Mutating a minibinder against a Microdochium DUF7907 protein

The target is a DUF7907 domain-containing protein from Microdochium.

Target sequence: MKLAIGAAVSALTTLSLLTHALAAPTPAPDPALAVMAPSTSFNLKLASSDRRVDGKCASTYHTGAGFNDMVVGACDPAAPRSFALNPTDSSKIDYLGFGATTPSQVQAYDGLASYEVWAKVVANAGLSGTEFTYSESEGFLQKGTGLGFLACRWSHYNSWQLFALSREPDGFPLSCARVALKKSF

Starting binder: MLEFEFVLPDGSIKTIPDDATDEEFKEALAKLDAEAKKQGVTPEELKQMKEESLIKLLAEAAGIKL

Folding the sequences together gives this model.
């Protein structure tokens, strides 16, 4: 008479499995949506031999009305893609984060004292973008110099900041890493 | 070894090693920010000090004399 308690537990298990056993069908991509709305916007994803910054994304740090410094942040797959090639000048990278009525372009900004090595990368309101070329192997390069980018540890709340190289330097600090910026859709 | 260098209004020099970990760097910056504020450095002046420190570090690493 000590075995009558074990038979009541099995009925609850089968009901739970029936409610969770049906996998929802994976929604097929809408073929009209895939044809009509090709993605033209992208993340700027960092590629580097330095593990501290490799696989991260360019982001913005607000410095004033219509002003952003570009910094290194986590890639957020839920966030809208914030960059696109300009539709009338594909050498320019638009920043989309100010919204559709406020143009902004990625710029190697030489507002720091003019030294031969680097400039800040910014995404300020306006149409003063730097001209870039693109390849999958090297990412974006500055059209005039053929030079790329540097990520350096800086004081924006422990964020690494992006810089554009003005010349090939002899070396970099340990707090910096050479990075490629690549389109990531 | 390369170091970030910060010259405060009282003439003292604070440094942060280039090989500091992210946690060490964050802690050292918080101490610098607190001391700079105590000496009357404005947020804008502090930003400029940090930019100048980075410029000097990069120039030294690149072999450029400022």
């Amino acid at each position: 008479m000590k075995l009558a308690i074990g038979a009541a537990v099995s009925a609850l298990t089968t009901l739970s499995l029936l409610t969770h056993a049906l996998a929802a069908p994976t929604p097929a991509p809408d073929p009209a949506l895939a044809v009509m709305a090709p993605s033209t916007s992208f993340n700027l994803k960092l590629a580097s031999s330095d593990r501290r910054v490799d696989g991260k994304c360019a982001s913005t740090y607000h410095t004033g009305a219509g002003f952003n410094d570009m910094v290194v942040g986590a890639c957020d797959p839920a966030a809208p893609r914030s960059f696109a090639l300009n539709p009338t000048d594909s050498s320019k990278i638009d920043y989309l984060g100010f919204g559709a009525t406020t143009p902004s372009q990625v710029q190697a900004y030489d507002g720091l004292a003019s030294y031969e090595v680097w400039a800040k990368v910014v995404a300020n309101a306006g149409l003063s973008g730097t001209e870039f070329t693109y390849s999958e192997s090297e990412g974006f390069l500055q059209k005039g110099t053929g030079l790329g980018f540097l990520a350096c540890r800086w004081s924006h709340y422990n964020s690494w900041q992006l810089f554009a190289l003005s010349r090939e330097p002899d070396g970099f600090p340990l707090s910096c890493a050479r990075v490629a910026l690549k389109k990531s859709f | 070894m390369l170091e970030f260098e910060f010259v405060l209004p009282d003439g003292s020099i604070k440094t942060i090693p280039d090989d500091a970990t992210d946690e060490e760097f964050k802690e050292a910056l918080a101490k610098l920010d607190a001391e700079a504020k105590k000496q009357g450095v404005t947020p804008e002046e502090l930003k400029q000090m940090k930019e100048e420190s980075l410029i000097k570090l990069l120039a030294e690493a690149a072999g450029i004399k400022l």

All structures and effects on binding described here are computed predictions, not laboratory measurements.

1. I55→N — predicted call: better. In the binder's second helix, I55 rests against target Y115 and W118, and the smaller, polar asparagine keeps both neighbours. Elsewhere, binder K26 picks up a contact with target N158. The local contacts don't explain the gain, though they suggest this spot can do without a hydrophobic side chain. The mutant becomes the baseline, the design on which further mutations are built.

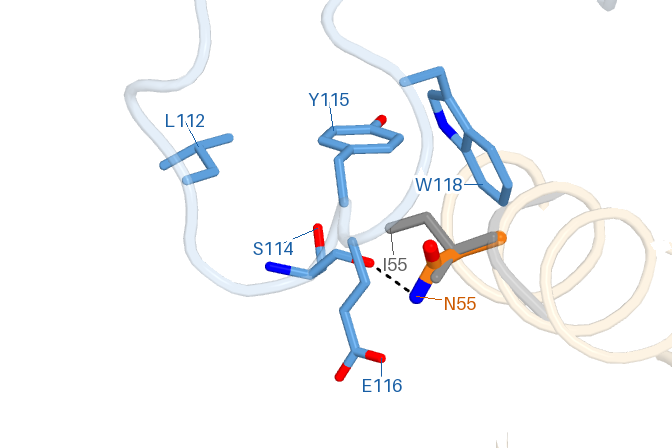
I55→N near target Y115, E116 and W118, with the old side chain in gray, the new one in orange and target residues in blue. Throughout, dashed lines are the polar contacts of just the one model drawn; the text counts only contacts that most of the models share.

2. Once K47→E and K50→F are introduced, the binder is predicted to bind more tightly. Both sit in helix 2. K47 has no lasting partner, whereas E47 forms a salt bridge with target K120 and touches W154, despite lying near the target's like-charged D69. F50 keeps the lysine's contact with target S155 and adds W154. Charge pairing, aromatic packing or both could be responsible, and both mutations are kept.

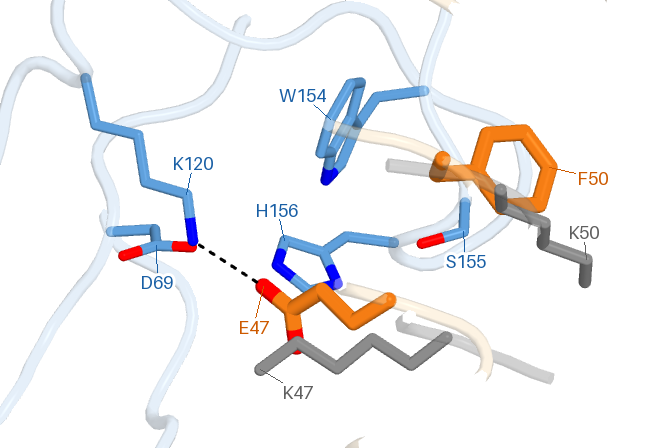
K47→E and K50→F with target D69, K120, W154 and S155.

3. D22→W and E47→D, when placed in the baseline, shift predicted binding unfavorably. In helix 1, D22 gives up its salt bridge to target R153, and the tryptophan lies against R153 and N158 instead. D47, one methylene shorter than glutamate, loses target K120 and W154 and only grazes S155 and H156. The lost charge pairs are a plausible cause, but neither mutation is tested alone. The baseline stands.

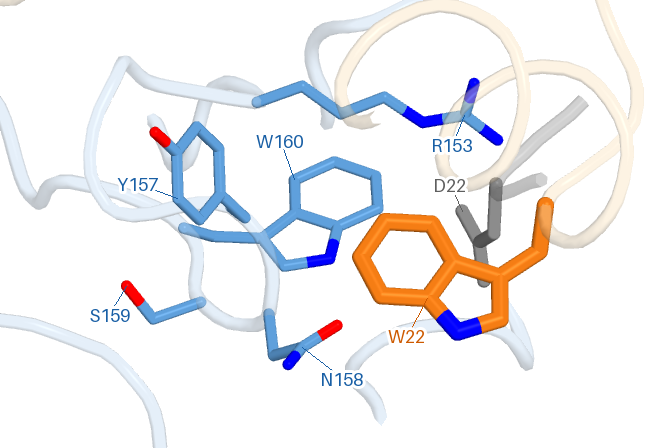
D22→W beside target R153, Y157 and N158.

4. L58→M — predicted call: no real difference. From helix 2, L58 nestles against target W118, L150 and P173. Methionine keeps these and also reaches V117. Here the hydrophobic patch seems about equally suited to either nonpolar side chain, and the baseline retains leucine.

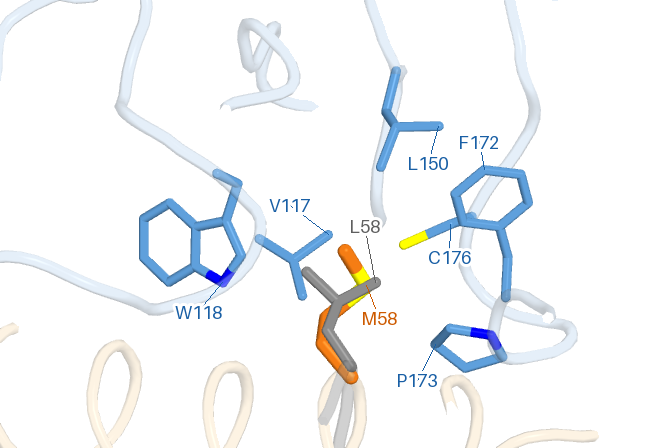
L58→M among target V117, W118, L150 and P173.

5. With D18→N introduced, the design becomes a weaker binder in the prediction. The binder's loop residue D18 hydrogen-bonds to the backbone of target L174 and S175 and to the S175 side chain, while touching P173 and L174. Asparagine retains only the bond to L174, and the binder shifts on the target. A carboxylate accepts hydrogen bonds on both oxygens, so it probably fits this cluster of donors better than an amide. D18 stays.

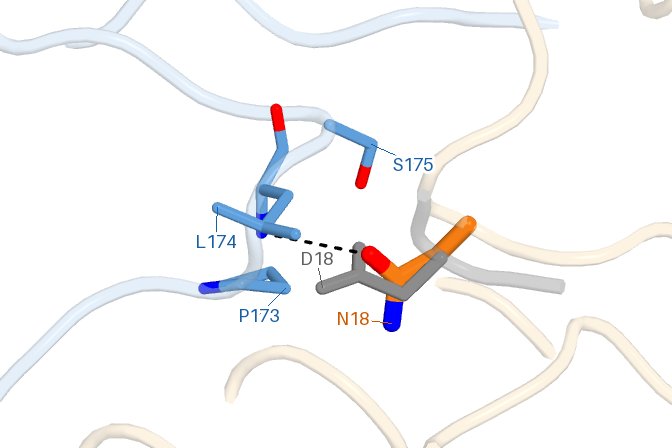
D18→N next to target P173, L174 and S175.

6. Placing F25→E and E51→W in the baseline moves modelled binding in an unfavorable direction. In helix 1, E25 preserves the phenylalanine's contact with target R153, adds a salt bridge to it and touches W154. In helix 2, however, replacing E51 removes a hydrogen bond to target Y115 and a salt bridge to K120, leaving tryptophan against K120, Q161 and F163. Binder E47 loses its bridge to K120 too. These losses may outweigh the new charge pair, and both mutations are dropped.

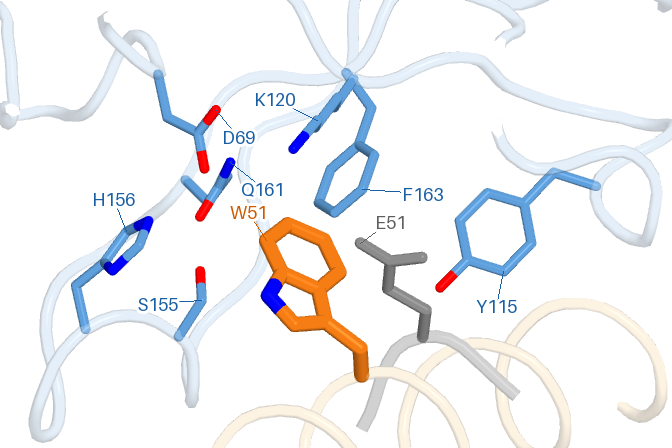
E51→W with target Y115, K120, Q161 and F163.

7. D18→H — computed call: worse. Histidine lies along target P173, L174 and S175 and still hydrogen-bonds to the serine, but the aspartate's bonds to the target backbone disappear. As with asparagine, binder E51 also loses hold of target Y115. Together, the two substitutions suggest that filling this space is no substitute for the carboxylate's hydrogen bonds. The baseline is unchanged.

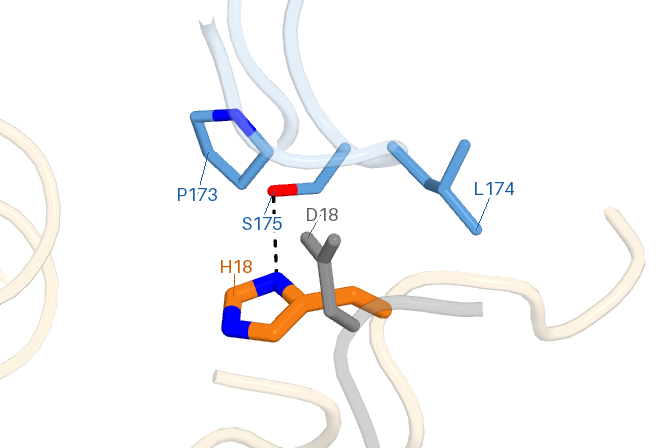
D18→H alongside target P173, L174 and S175.

8. Once L54→Q and L58→M go in, the design is expected to be a tighter binder. L54, in helix 2, makes nonpolar contact with target W118, C152, W154 and F163. Glutamine keeps W154 and hydrogen-bonds to target S175 and the R153 backbone. M58 holds on to target W118 and P173, leaves L150 and gains C152, F163 and C176. The binder repositions, and its E47 parts from target K120. Since methionine alone is neutral in round 4, the gain probably comes from Q54 or from the pairing, with M58 covering surface that L54 vacates. Both are carried forward.

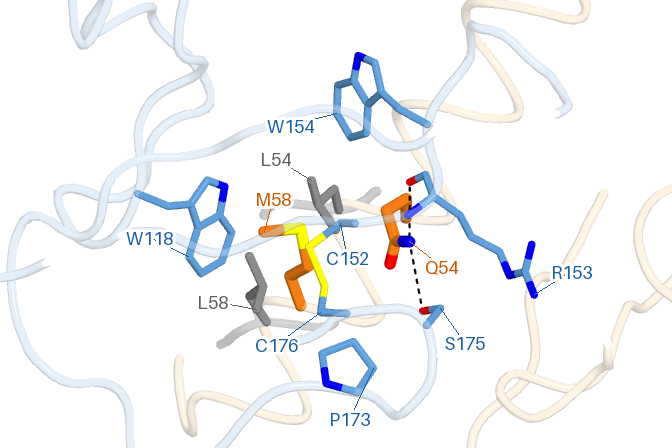
L54→Q and L58→M with target W118, C152, R153, W154 and S175.

9. A20→Y and P43→K, added to the baseline, shift computed binding favorably. Loop residue A20 hydrogen-bonds through its backbone to target R153, and Y20 does the same while adding R52. In helix 2, P43 has no stable contact, and lysine merely brushes target Y157. Binder Q54 gains a bond to the backbone of target S175. Neither new side chain makes a contact that accounts for the result, so the effect may be indirect. Both join the baseline.

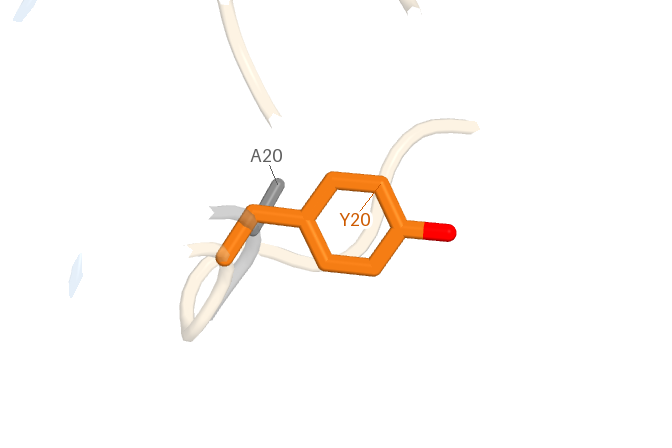
A20→Y, with no target residue close enough to be drawn.

10. L29→W — predicted call: better. On helix 1, leucine touches target Y157, whereas tryptophan settles against N158. The backbone of binder T21 also gains a hydrogen bond to target R153. The broad indole ring may cover this target loop more fully or help seat the helix. W29 is kept.

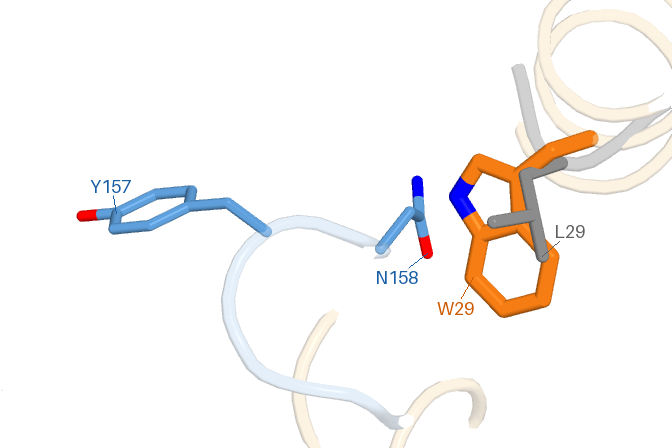
L29→W beside target Y157 and N158.

11. Once A61→K and A62→N are introduced, the binder is modelled as binding more weakly. These alanines end helix 2, where their backbones hydrogen-bond to the target backbone at D170 and G171. K61 still touches target F172 and P173 but loses its bond to G171. N62 bonds to target R167, D170 and G171 and trades the alanine's contact with W118 for V117 and P169. Larger side chains may disturb a close fit here, and neither is kept.

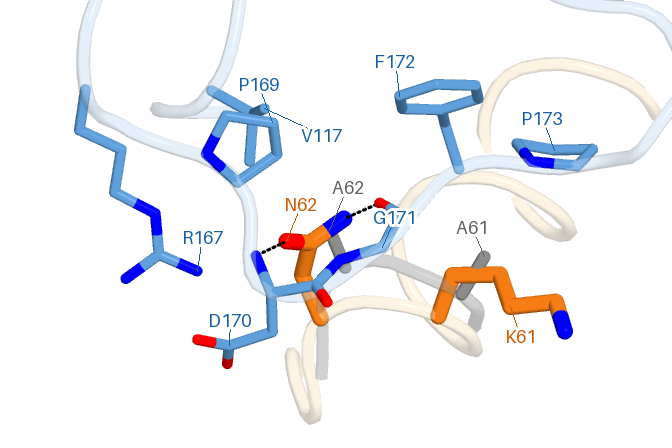
A61→K and A62→N near target V117, R167 and the loop from P169 to P173.

12. Y20→V and A62→G, when placed in the baseline, shift predicted binding for the worse. Valine preserves the backbone bonds from position 20 to target R52 and R153. Glycine keeps the bond to target D170 but loses G171 and the contact with W118. Removing the methyl group could cost both packing and helix stability, although a contribution from valine cannot be excluded. Y20 and A62 remain.

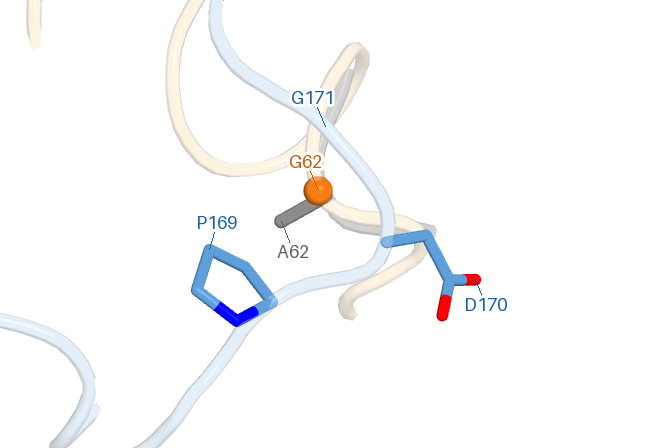
A62→G near target P169, D170 and G171, with the old binder laid onto the new pose.

13. A62→N — modelled call: worse. Asparagine again leaves target W118 for V117 and P169 while bonding to the D170 and G171 backbone. As in round 11, binder D18 no longer packs against target S175, and binder Q54 loses its bond to that residue's backbone. The predicted penalty therefore arises without K61. Taken with the glycine variant, this suggests that alanine is about the size that fits, and it stays.

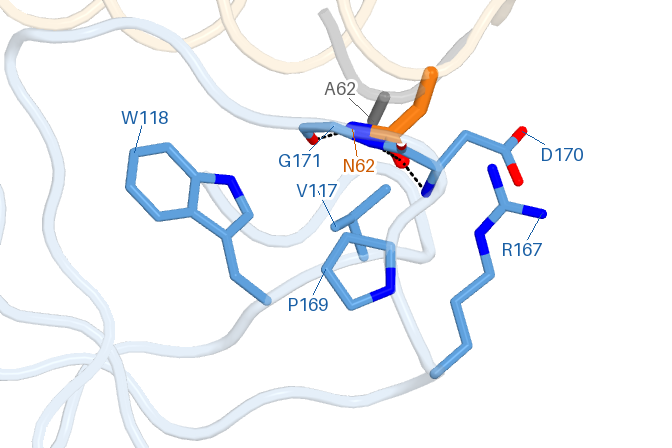
A62→N among target V117, W118, P169, D170 and G171.

14. Once W29→L and F50→L are introduced, the design is predicted to be a far weaker binder. L29 loses the tryptophan's contact with target N158 and scarcely reaches Y157. F50 spans target R153, W154 and S155, but leucine manages only S155, and binder E51 loses its hydrogen bonds to W154 and S155. Undoing round 10 probably explains part of the drop, and losing the phenyl ring may add to it. Both aromatics are retained.

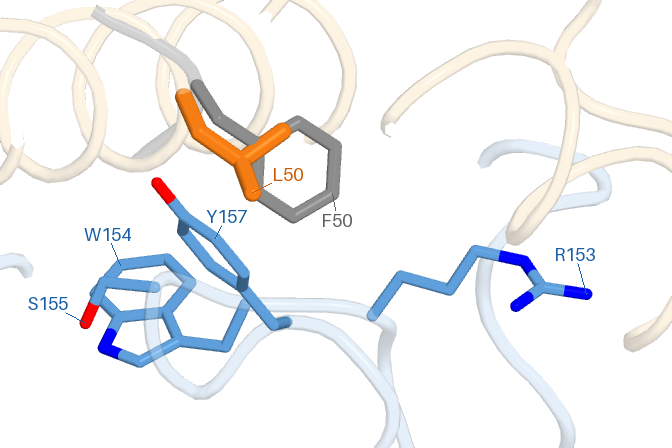
F50→L with target R153, W154, S155 and Y157.

15. K26→D, when placed in the baseline, leaves predicted binding about where it was. This helix 1 lysine has no persistent contact in the baseline, and aspartate only skims target N158. The position appears too peripheral for a charge reversal to matter, so K26 stays.

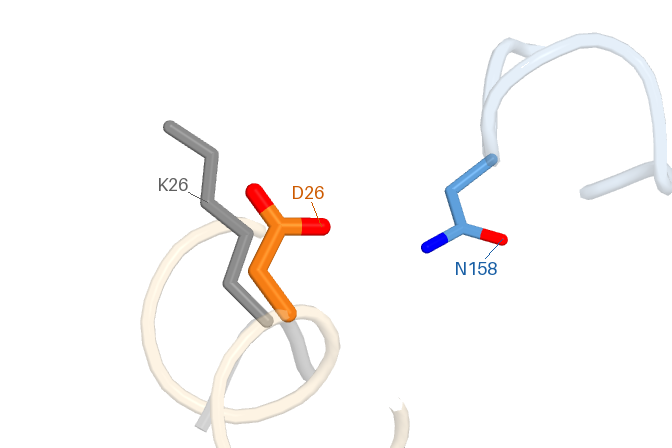
K26→D near target N158.

The best design overall comes from round 10 and carries A20→Y, L29→W, P43→K, K47→E, K50→F, L54→Q, I55→N and L58→M. It is predicted to bind far better than the starting binder, with a confidently modelled interface.

Final binder: MLEFEFVLPDGSIKTIPDDYTDEEFKEAWAKLDAEAKKQGVTKEELEQMFEESQNKLMAEAAGIKL

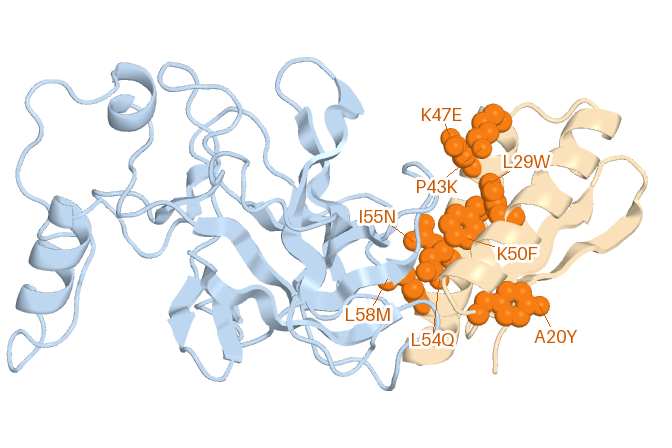
The whole final complex, with the target in pale blue, the binder in pale orange and side chains that differ from the start as orange spheres.

The predictions favor a binder that engages the target stretches R153 to N158 and D170 to C176 while covering the hydrophobic patch around target W118. Along the first stretch, they favor aromatics at binder positions 25, 29 and 50, an acid at 22 to pair with target R153, and a hydrogen-bonding glutamate at 51. Except for W29, that evidence comes from paired mutations. Along the second, they favor aspartate at binder position 18 and alanine at 62, with A61 also bonding backbone to backbone. Binder Q54 links the two stretches through hydrogen bonds, with M58 filling the hydrophobic patch beside it.

On the binder, the predictions argue against swapping D18 for asparagine or histidine, enlarging A62 to asparagine and, most strongly, reducing W29 and F50 together to leucine. Pairs of mutations that put tryptophan in place of an interface acid, or glycine at position 62, also lower predicted binding.